The target was a DUF2442 domain-containing protein from Bacteroidales.

Target sequence: MTEDIDLICVTGVEYVKGYTMRLEFSNGKVKLVNFLPLLKGKLFEPLKDLRNFVQFGLTHWALEWYNGADFAPDYLYRNGVEA

Starting nanobody, numbered sequentially along its chain: QVQLVESGGGLVQPGGSLRLSCAASGFTLGDSNFYPVGWFRQAPGQGLEAVAAISARSGGTYYADSVKGRFTISRDNSKNTLYLQMNSLRAEDTAVYYCAARERRDDPRRSGPLYWGQGTLVTVSS

The predicted pose of the binder on its target:
């Protein structure tokens, strides 16, 4: 069975601890994502402060933060591990 | 300029049908530079619920469990229009329905700009 990565959307998000979140995806899979290695570049630098990192929201299939940082759903799917 | 305009909402009795349309301009619905285009809804006092999406590349579809078997998403590339056929409507389907599209970026880590329509109201009531 081939997954259609184009159809992958984030349908749920739960903060776990540190830089790890539990994400639910539109294909029914649940994955844990460690964001620390993904927080590269000036837009993401403020999120390395955990007080800022926890200020996220799930908007329109995407995970985003107060400062406009976001991650593409298919990127998160590829970088997650099955829970 | 990317625009999405929904239409087709209205008042319908339980068990009835409606077909929603989303006319796209400023981009082509089949353009692989876009993530799946889809429908969301928001009932009074509720958050947004993803209803259905269709992939630009593969044409594959996604449906929320609450609408599977009753709703069908489709795309007509010649008219650059996205459709949602809603059958066997129930009171809990009452909501404002939005279509949405999101561009990809060169950076695969990030999503691109998100575009919404103005919404179209569907009321399912006796």
């Amino acid at each position: 069975m081939t997954e259609d990565i184009d159809l992958i959307c984030v349908t749920g998000v739960e903060y776990v601890k540190g830089y790890t979140m539990r994400l639910e995806f539109s294909n029914g899979k649940v994955k844990l994502v460690n964001f620390l290695p993904l927080l590269k570049g000036k837009l993401f630098e403020p999120l390395k402060d955990l007080r800022n990192f926890v200020q996220f929201g799930l908007t329109h299939w995407a995970l985003e933060w107060y400062n406009g940082a976001d991650f593409a759903p298919d990127y998160l799917y590829r970088n997650g591990v099955e829970a | 300029q990317v625009q999405l305009v929904e239409s087709g909402g209205g008042l319908v009795q339980p068990g009835g049908s409606l077909r929603l349309s989303c006319a796209a301009s400023g981009f082509t619905l089949g353009d692989s530079n876009f993530y799946p285009v889809g429908w969301f809804r928001q009932a009074p006092g509720q958050g947004l619920e993803a209803v259905a999406a269709i992939s630009a590349r593969s044409g594959g579809t996604y449906y929320a469990d609450s609408v599977k078997g009753r709703f069908t998403i489709s795309r007509d590339n010649s008219k650059n229009t996205l459709y949602l056929q809603m059958n066997s409507l129930r009171a809990e389907d009452t909501a404002v329905y939005y279509c949405a599209a999101r561009e990809r970026r060169d950076d695969p880590r990030r999503s691109g700009p998100l575009y919404w329509g103005q919404g179209t109201l569907v009321t399912v009531s006796s």

All structures and binding outcomes here were predicted by computer, not measured.

## Mutant 1

The binder substitutions were A to H at position 53, S to V at 55 and R to I at 110. A53 had grazed target L7, and S55 had hydrogen-bonded to target D6. R110, in CDR3, had rested against the target's L43 and F44, hydrogen-bonded to its G68 backbone and formed a salt bridge with its D70.

The mutant ranked worse than the start, which remained the working design. It could not be placed reliably on the target, plausibly because valine and isoleucine cannot supply those polar bonds.

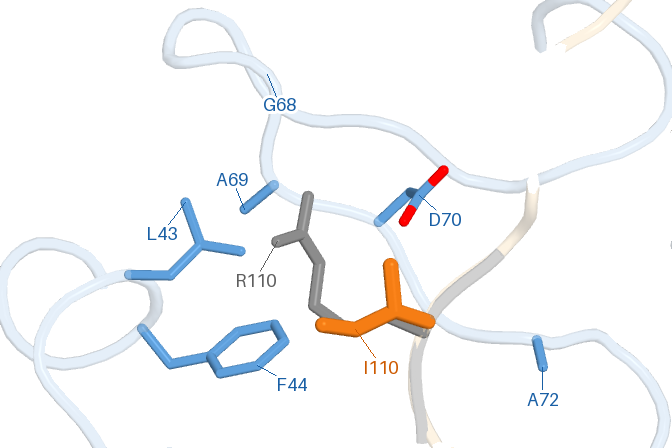
R to I at binder position 110, with the old side chain gray, the new one orange and target residues, including F44 and D70, blue. Only one of the repeated predictions is pictured each time, with dashes for its possible hydrogen bonds; some don't hold up in repeat predictions, and the text doesn't count them.

## Mutant 2

This mutant combined Y to S at position 35, G to N at 60 and S to D at 111. Y35 had lacked a steady contact, G60 had brushed target D4, and S111 had skimmed the patch around target D70.

It ranked about the same and was not kept. S35, N60 and D111 hydrogen-bonded to target D6, D4 and W61, respectively. Repulsion between D111 and target D70, with the loss of binder P36's packing against target D6, may have cancelled those gains.

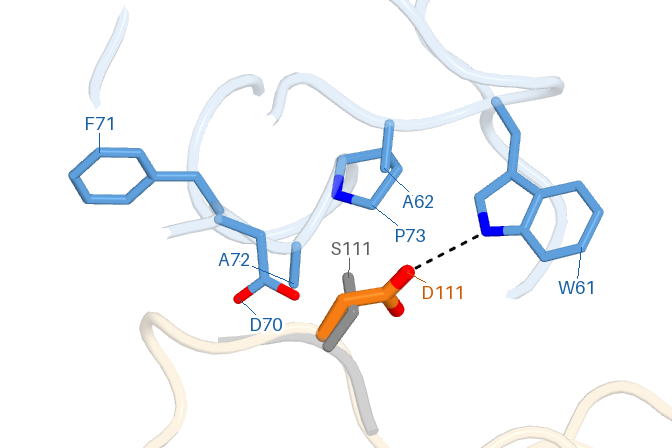
S to D at binder position 111, beside target W61, D70 and A72.

## Mutant 3

Y to K at position 35 was paired with G to N at 60. Only the glycine had touched the target, lightly, at D4.

Predicted binding was essentially unchanged, so the working design stayed. K35 formed a salt bridge with target D74 while binder R104 lost its own, suggesting an exchange with no net benefit.

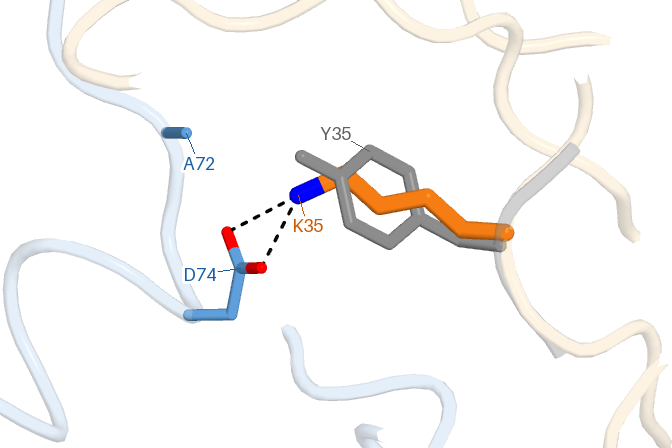
Y to K at binder position 35 near target A72 and D74, with the old binder laid onto the new pose.

## Mutant 4

The substitutions were P to V at position 36, S to N at 55 and R to E at 109. P36 had leaned on target D6 and L7, and S55 had bonded to that D6. R109 had lain against the target's F44, F71 and Y75, hydrogen-bonding to its backbone at L38, K40 and A72.

This poorer predicted binder was dropped. No dependable complex emerged, perhaps because glutamate cannot donate arginine's side-chain hydrogen bonds and brings negative charge to an acidic surface.

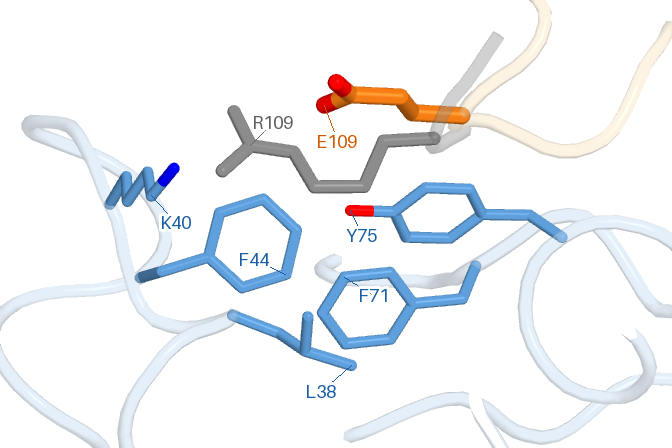
R to E at binder position 109, among target L38, K40, F44, F71 and Y75.

## Mutant 5

Neighbours in CDR3 changed: R to H at position 110 and S to N at 111. R110 had engaged target L43, F44, G68 and D70, while S111 had made only glancing contacts.

The mutant was expected to be a weaker binder and was set aside. Its placement was uncertain; histidine, shorter and mostly neutral, probably could not replace the salt bridge to target D70.

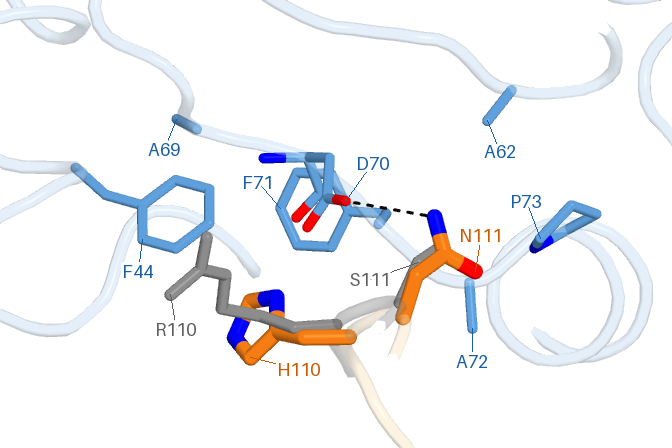
R to H at binder position 110 and S to N at 111, near target F44, D70 and F71.

## Mutant 6

Aromatic side chains entered through P to Y at position 36, G to W at 38 and R to W at 102. P36 had contacted target D6 and L7, G38 had lacked a steady partner, and R102 had grazed target H60.

It ranked worse and was discarded. With no trustworthy pose, crowding by the large rings remained only a possible explanation.

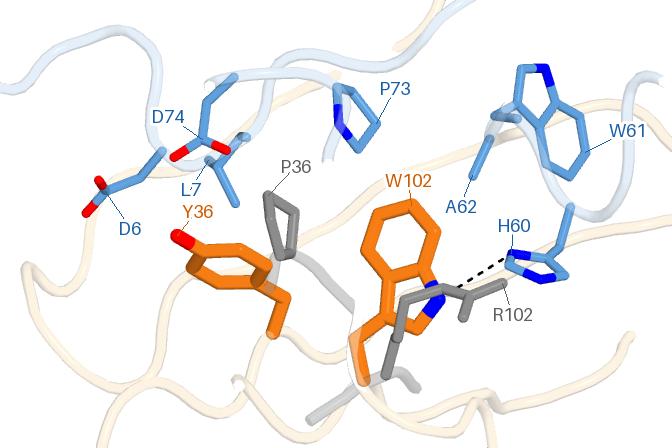
R to W at binder position 102 and P to Y at 36, with target D6, L7, H60 and W61.

## Mutant 7

This mutant carried P to R at position 36, S to N at 55 and R to F at 109. P36 and S55 had met the target around D6, and R109 had occupied its aromatic patch.

A poorer predicted binder resulted, leaving the working design unchanged. No binding mode was clear. Phenylalanine might suit the aromatic neighbours, but its ring cannot reproduce arginine's hydrogen bonds to the target backbone.

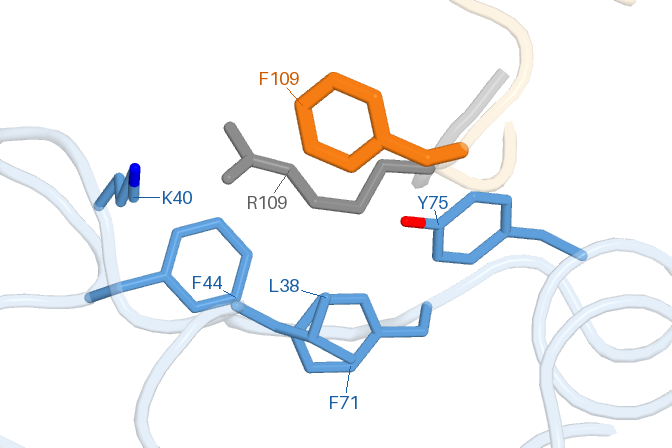
R to F at binder position 109, beside target F44, F71 and Y75.

## Mutant 8

The substitutions were R to H at position 57, S to N at 58 and S to I at 111. R57 had brushed target D6, S58 had hydrogen-bonded to target D4, and S111 had sat loosely by target A62 and D70 through P73.

It ranked worse and was not retained. The complex was poorly defined, possibly because larger side chains fitted badly at the serine sites.

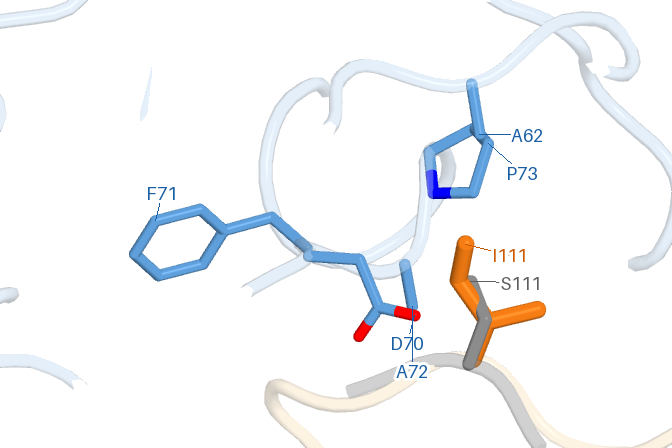
S to I at binder position 111, near target A62, D70 and P73.

## Mutant 9

F to Y at position 34 came with P to G at 36 and G to N at 60. F34 had made no lasting contact, P36 had rested on target D6 and L7, and G60 had skimmed target D4.

Expected binding stayed about level, and nothing was carried forward. Y34 remained unengaged and G36 only grazed target L7, but N60 settled against target D4, perhaps compensating.

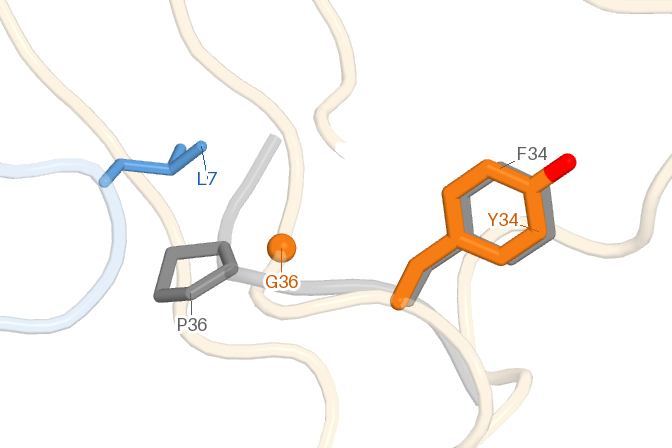
P to G at binder position 36 and F to Y at 34, with target L7 and the old binder laid onto the new pose.

## Mutant 10

Here N to S at position 33 joined Y to K at 35 and G to N at 60. Neither N33 nor Y35 had held a target contact, and G60 had just reached target D4.

The mutant ranked about equal and was not adopted. K35 met target D6 and bridged to target D74, and binder S111 gained a hydrogen bond to target D70. Possibly offsetting this, binder R104 lost target D74 and binder P36 lost target L7.

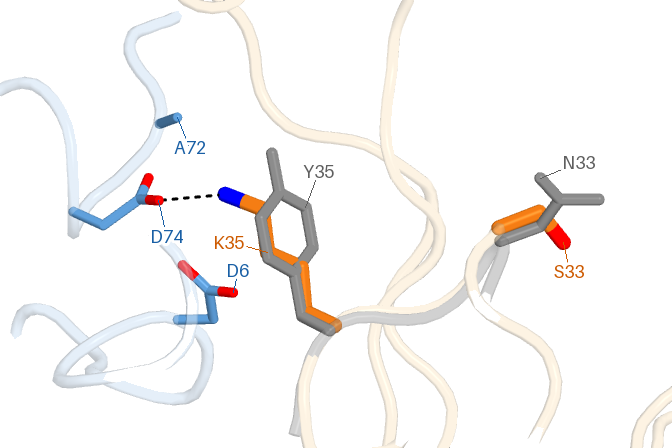
Y to K at binder position 35 and N to S at 33, with target D6, A72 and D74 and the old binder laid onto the new pose.

## Mutant 11

The substitutions were Y to K at position 35 in CDR1 and A to K at 53 in CDR2. Y35 had lacked a steady partner, and A53 had lightly touched target L7.

This was a better predicted binder and became the working design. K35 bridged to target D74, this time without costing binder R104 its bridge, while K53 brushed target L7 and C9. Extra positive charge probably suited the acidic surface, though neither substitution was tested alone.

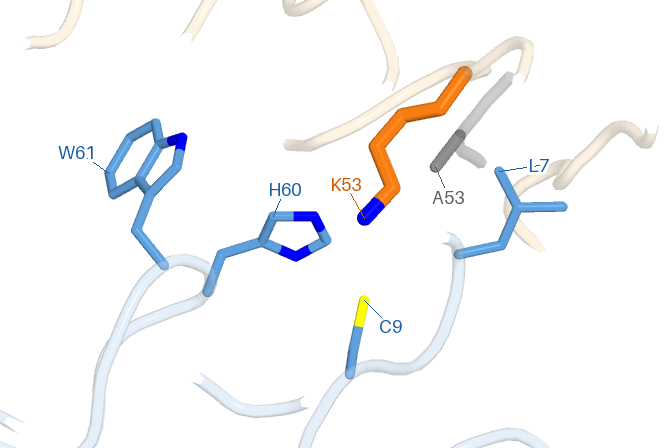
A to K at binder position 53, near target L7, C9, H60 and W61.

## Mutant 12

G to S at position 60 accompanied R to Y at 109 and R to G at 110. G60 had grazed target D4 and L7, while the arginines had engaged the target's aromatic patch, backbone and D70.

The mutant ranked far worse and was dropped. It had no reliable placement, consistent with the arginine pair anchoring CDR3.

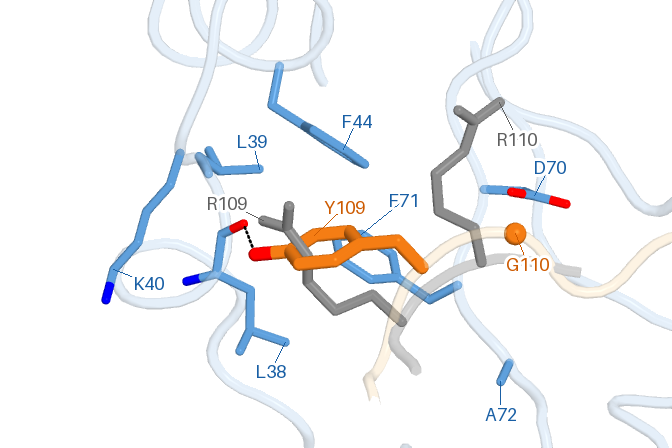
R to Y at binder position 109 and R to G at 110, with target L38, K40, F44 and D70.

## Mutant 13

CDR1 received G to S at position 30, F to Y at 34 and P to G at 36. Only P36 had made steady contacts, with target D6 and L7.

Expected to be a stronger binder, this became the working design. S30 and Y34 had no steady partners and G36 merely skimmed target L7, so contacts did not explain the gain. The latter two substitutions had brought no improvement in mutant 9, suggesting that S30 or the surrounding sequence mattered.

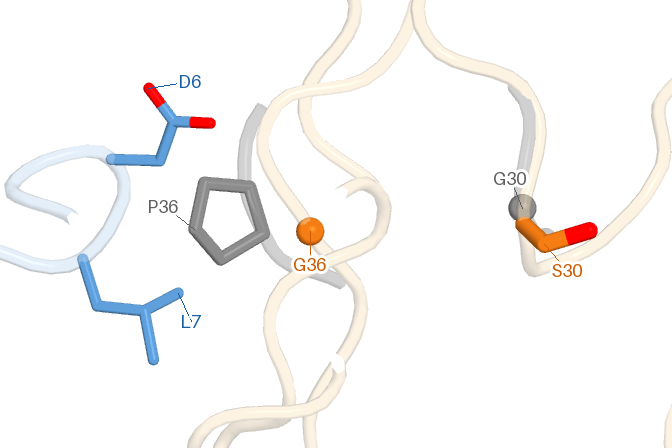
P to G at binder position 36 and G to S at 30, with target D6 and L7.

## Mutant 14

This mutant combined V to M at position 37 in CDR1 with E to R at 103 and R to P at 105 in CDR3. None of the old residues had consistently touched the target.

It ranked far better, and all three substitutions entered the working design. The new residues made no steady target contacts either. Proline may have stiffened the loop, or replacing glutamate may have improved charge complementarity, but the cause stayed unresolved.

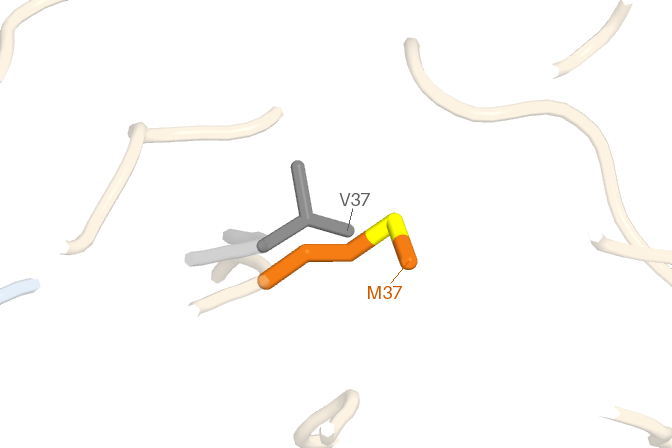
V to M at binder position 37, with no target residue close enough to draw.

## Mutant 15

The substitutions were K to S at position 35, K to A at 53 and A to V at 56. K35 had touched target D6 and bridged to target D74. K53 by now lay against target L7 and hydrogen-bonded to its backbone, whereas A56 had no steady contact.

The result was a far poorer predicted binder and was rejected. S35 and A53 kept the packing but lost the polar bonds, and V56 added no contact. Binder R102 and R110 also lost packing against target W61 and D70, respectively. The lysines' reach and charge had probably mattered.

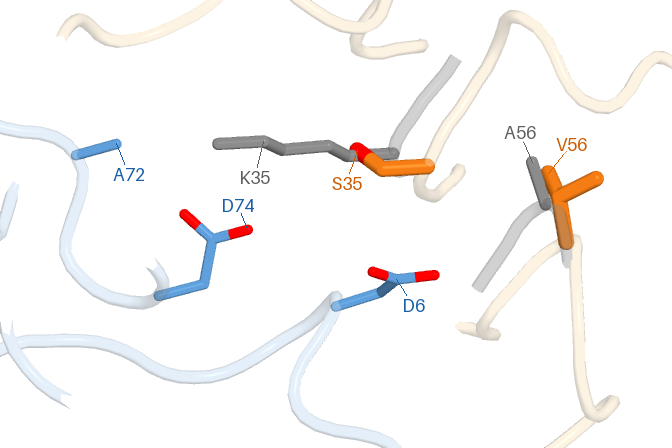
K to S at binder position 35 and A to V at 56, with target D6, A72 and D74.

## Mutant 16

Three serines changed: S to R at position 55, S to K at 58 and S to Y at 111. S55 and S58 had hydrogen-bonded to target D4, and S111 to target D70 through both side chain and backbone.

The mutant was expected to be a far weaker binder and was not kept. R55 bridged to target D4 and D6, but binder R57 and R104 lost their bridges to that D6, and K58 disengaged. Y111 lay against target A62, A72 and P73, keeping only the backbone bond to target D70. Binder R102 traded target W61 for D74. The larger residues apparently disrupted more than they added.

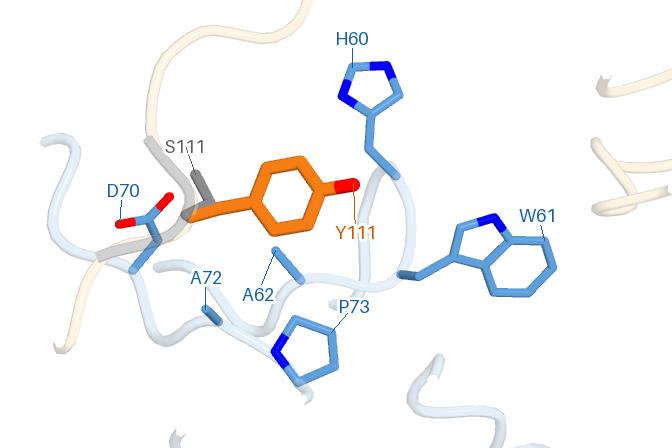
S to Y at binder position 111, beside target A62, D70, A72 and P73.

## The resulting design

Mutant 14 was the best overall, ranking far better than the start and including the substitutions from mutants 11 and 13.

Final sequence: QVQLVESGGGLVQPGGSLRLSCAASGFTLSDSNYKGMGWFRQAPGQGLEAVAKISARSGGTYYADSVKGRFTISRDNSKNTLYLQMNSLRAEDTAVYYCAARRRPDDPRRSGPLYWGQGTLVTVSS

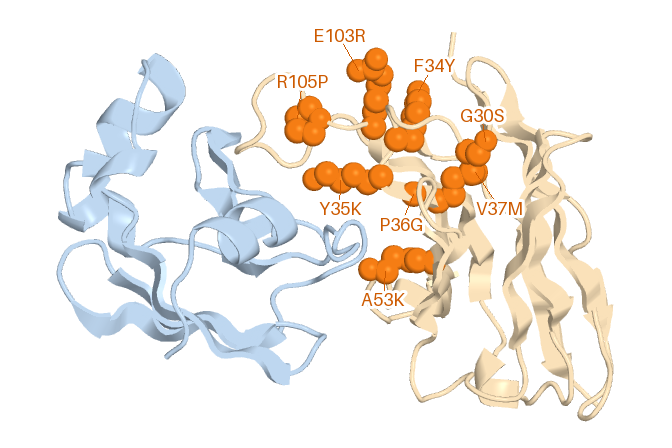
The whole final complex, with the target pale blue, the binder pale orange and side chains that differ from the start as orange spheres.

The predictions favored arginine at binder positions 109 and 110, pairing packing around target F44 with hydrogen bonds to the target backbone and a salt bridge to its D70. They also favored long, positive side chains elsewhere: binder K35 for target D74, binder R57 and R104 for target D6, and binder K53 for the target L7 backbone. Small hydroxyl side chains suited binder positions 55, 58 and 111, bonding to target D4 or D70, while binder F40, R102 and L114 covered target W61.

Although substitutions were always tested in groups, the predictions argued against replacing either arginine of the central pair, removing both lysines, or putting bulky residues at the serine sites. Added positive charge seemed useful only where existing salt bridges survived, and loop positions without direct target contacts were also worth varying.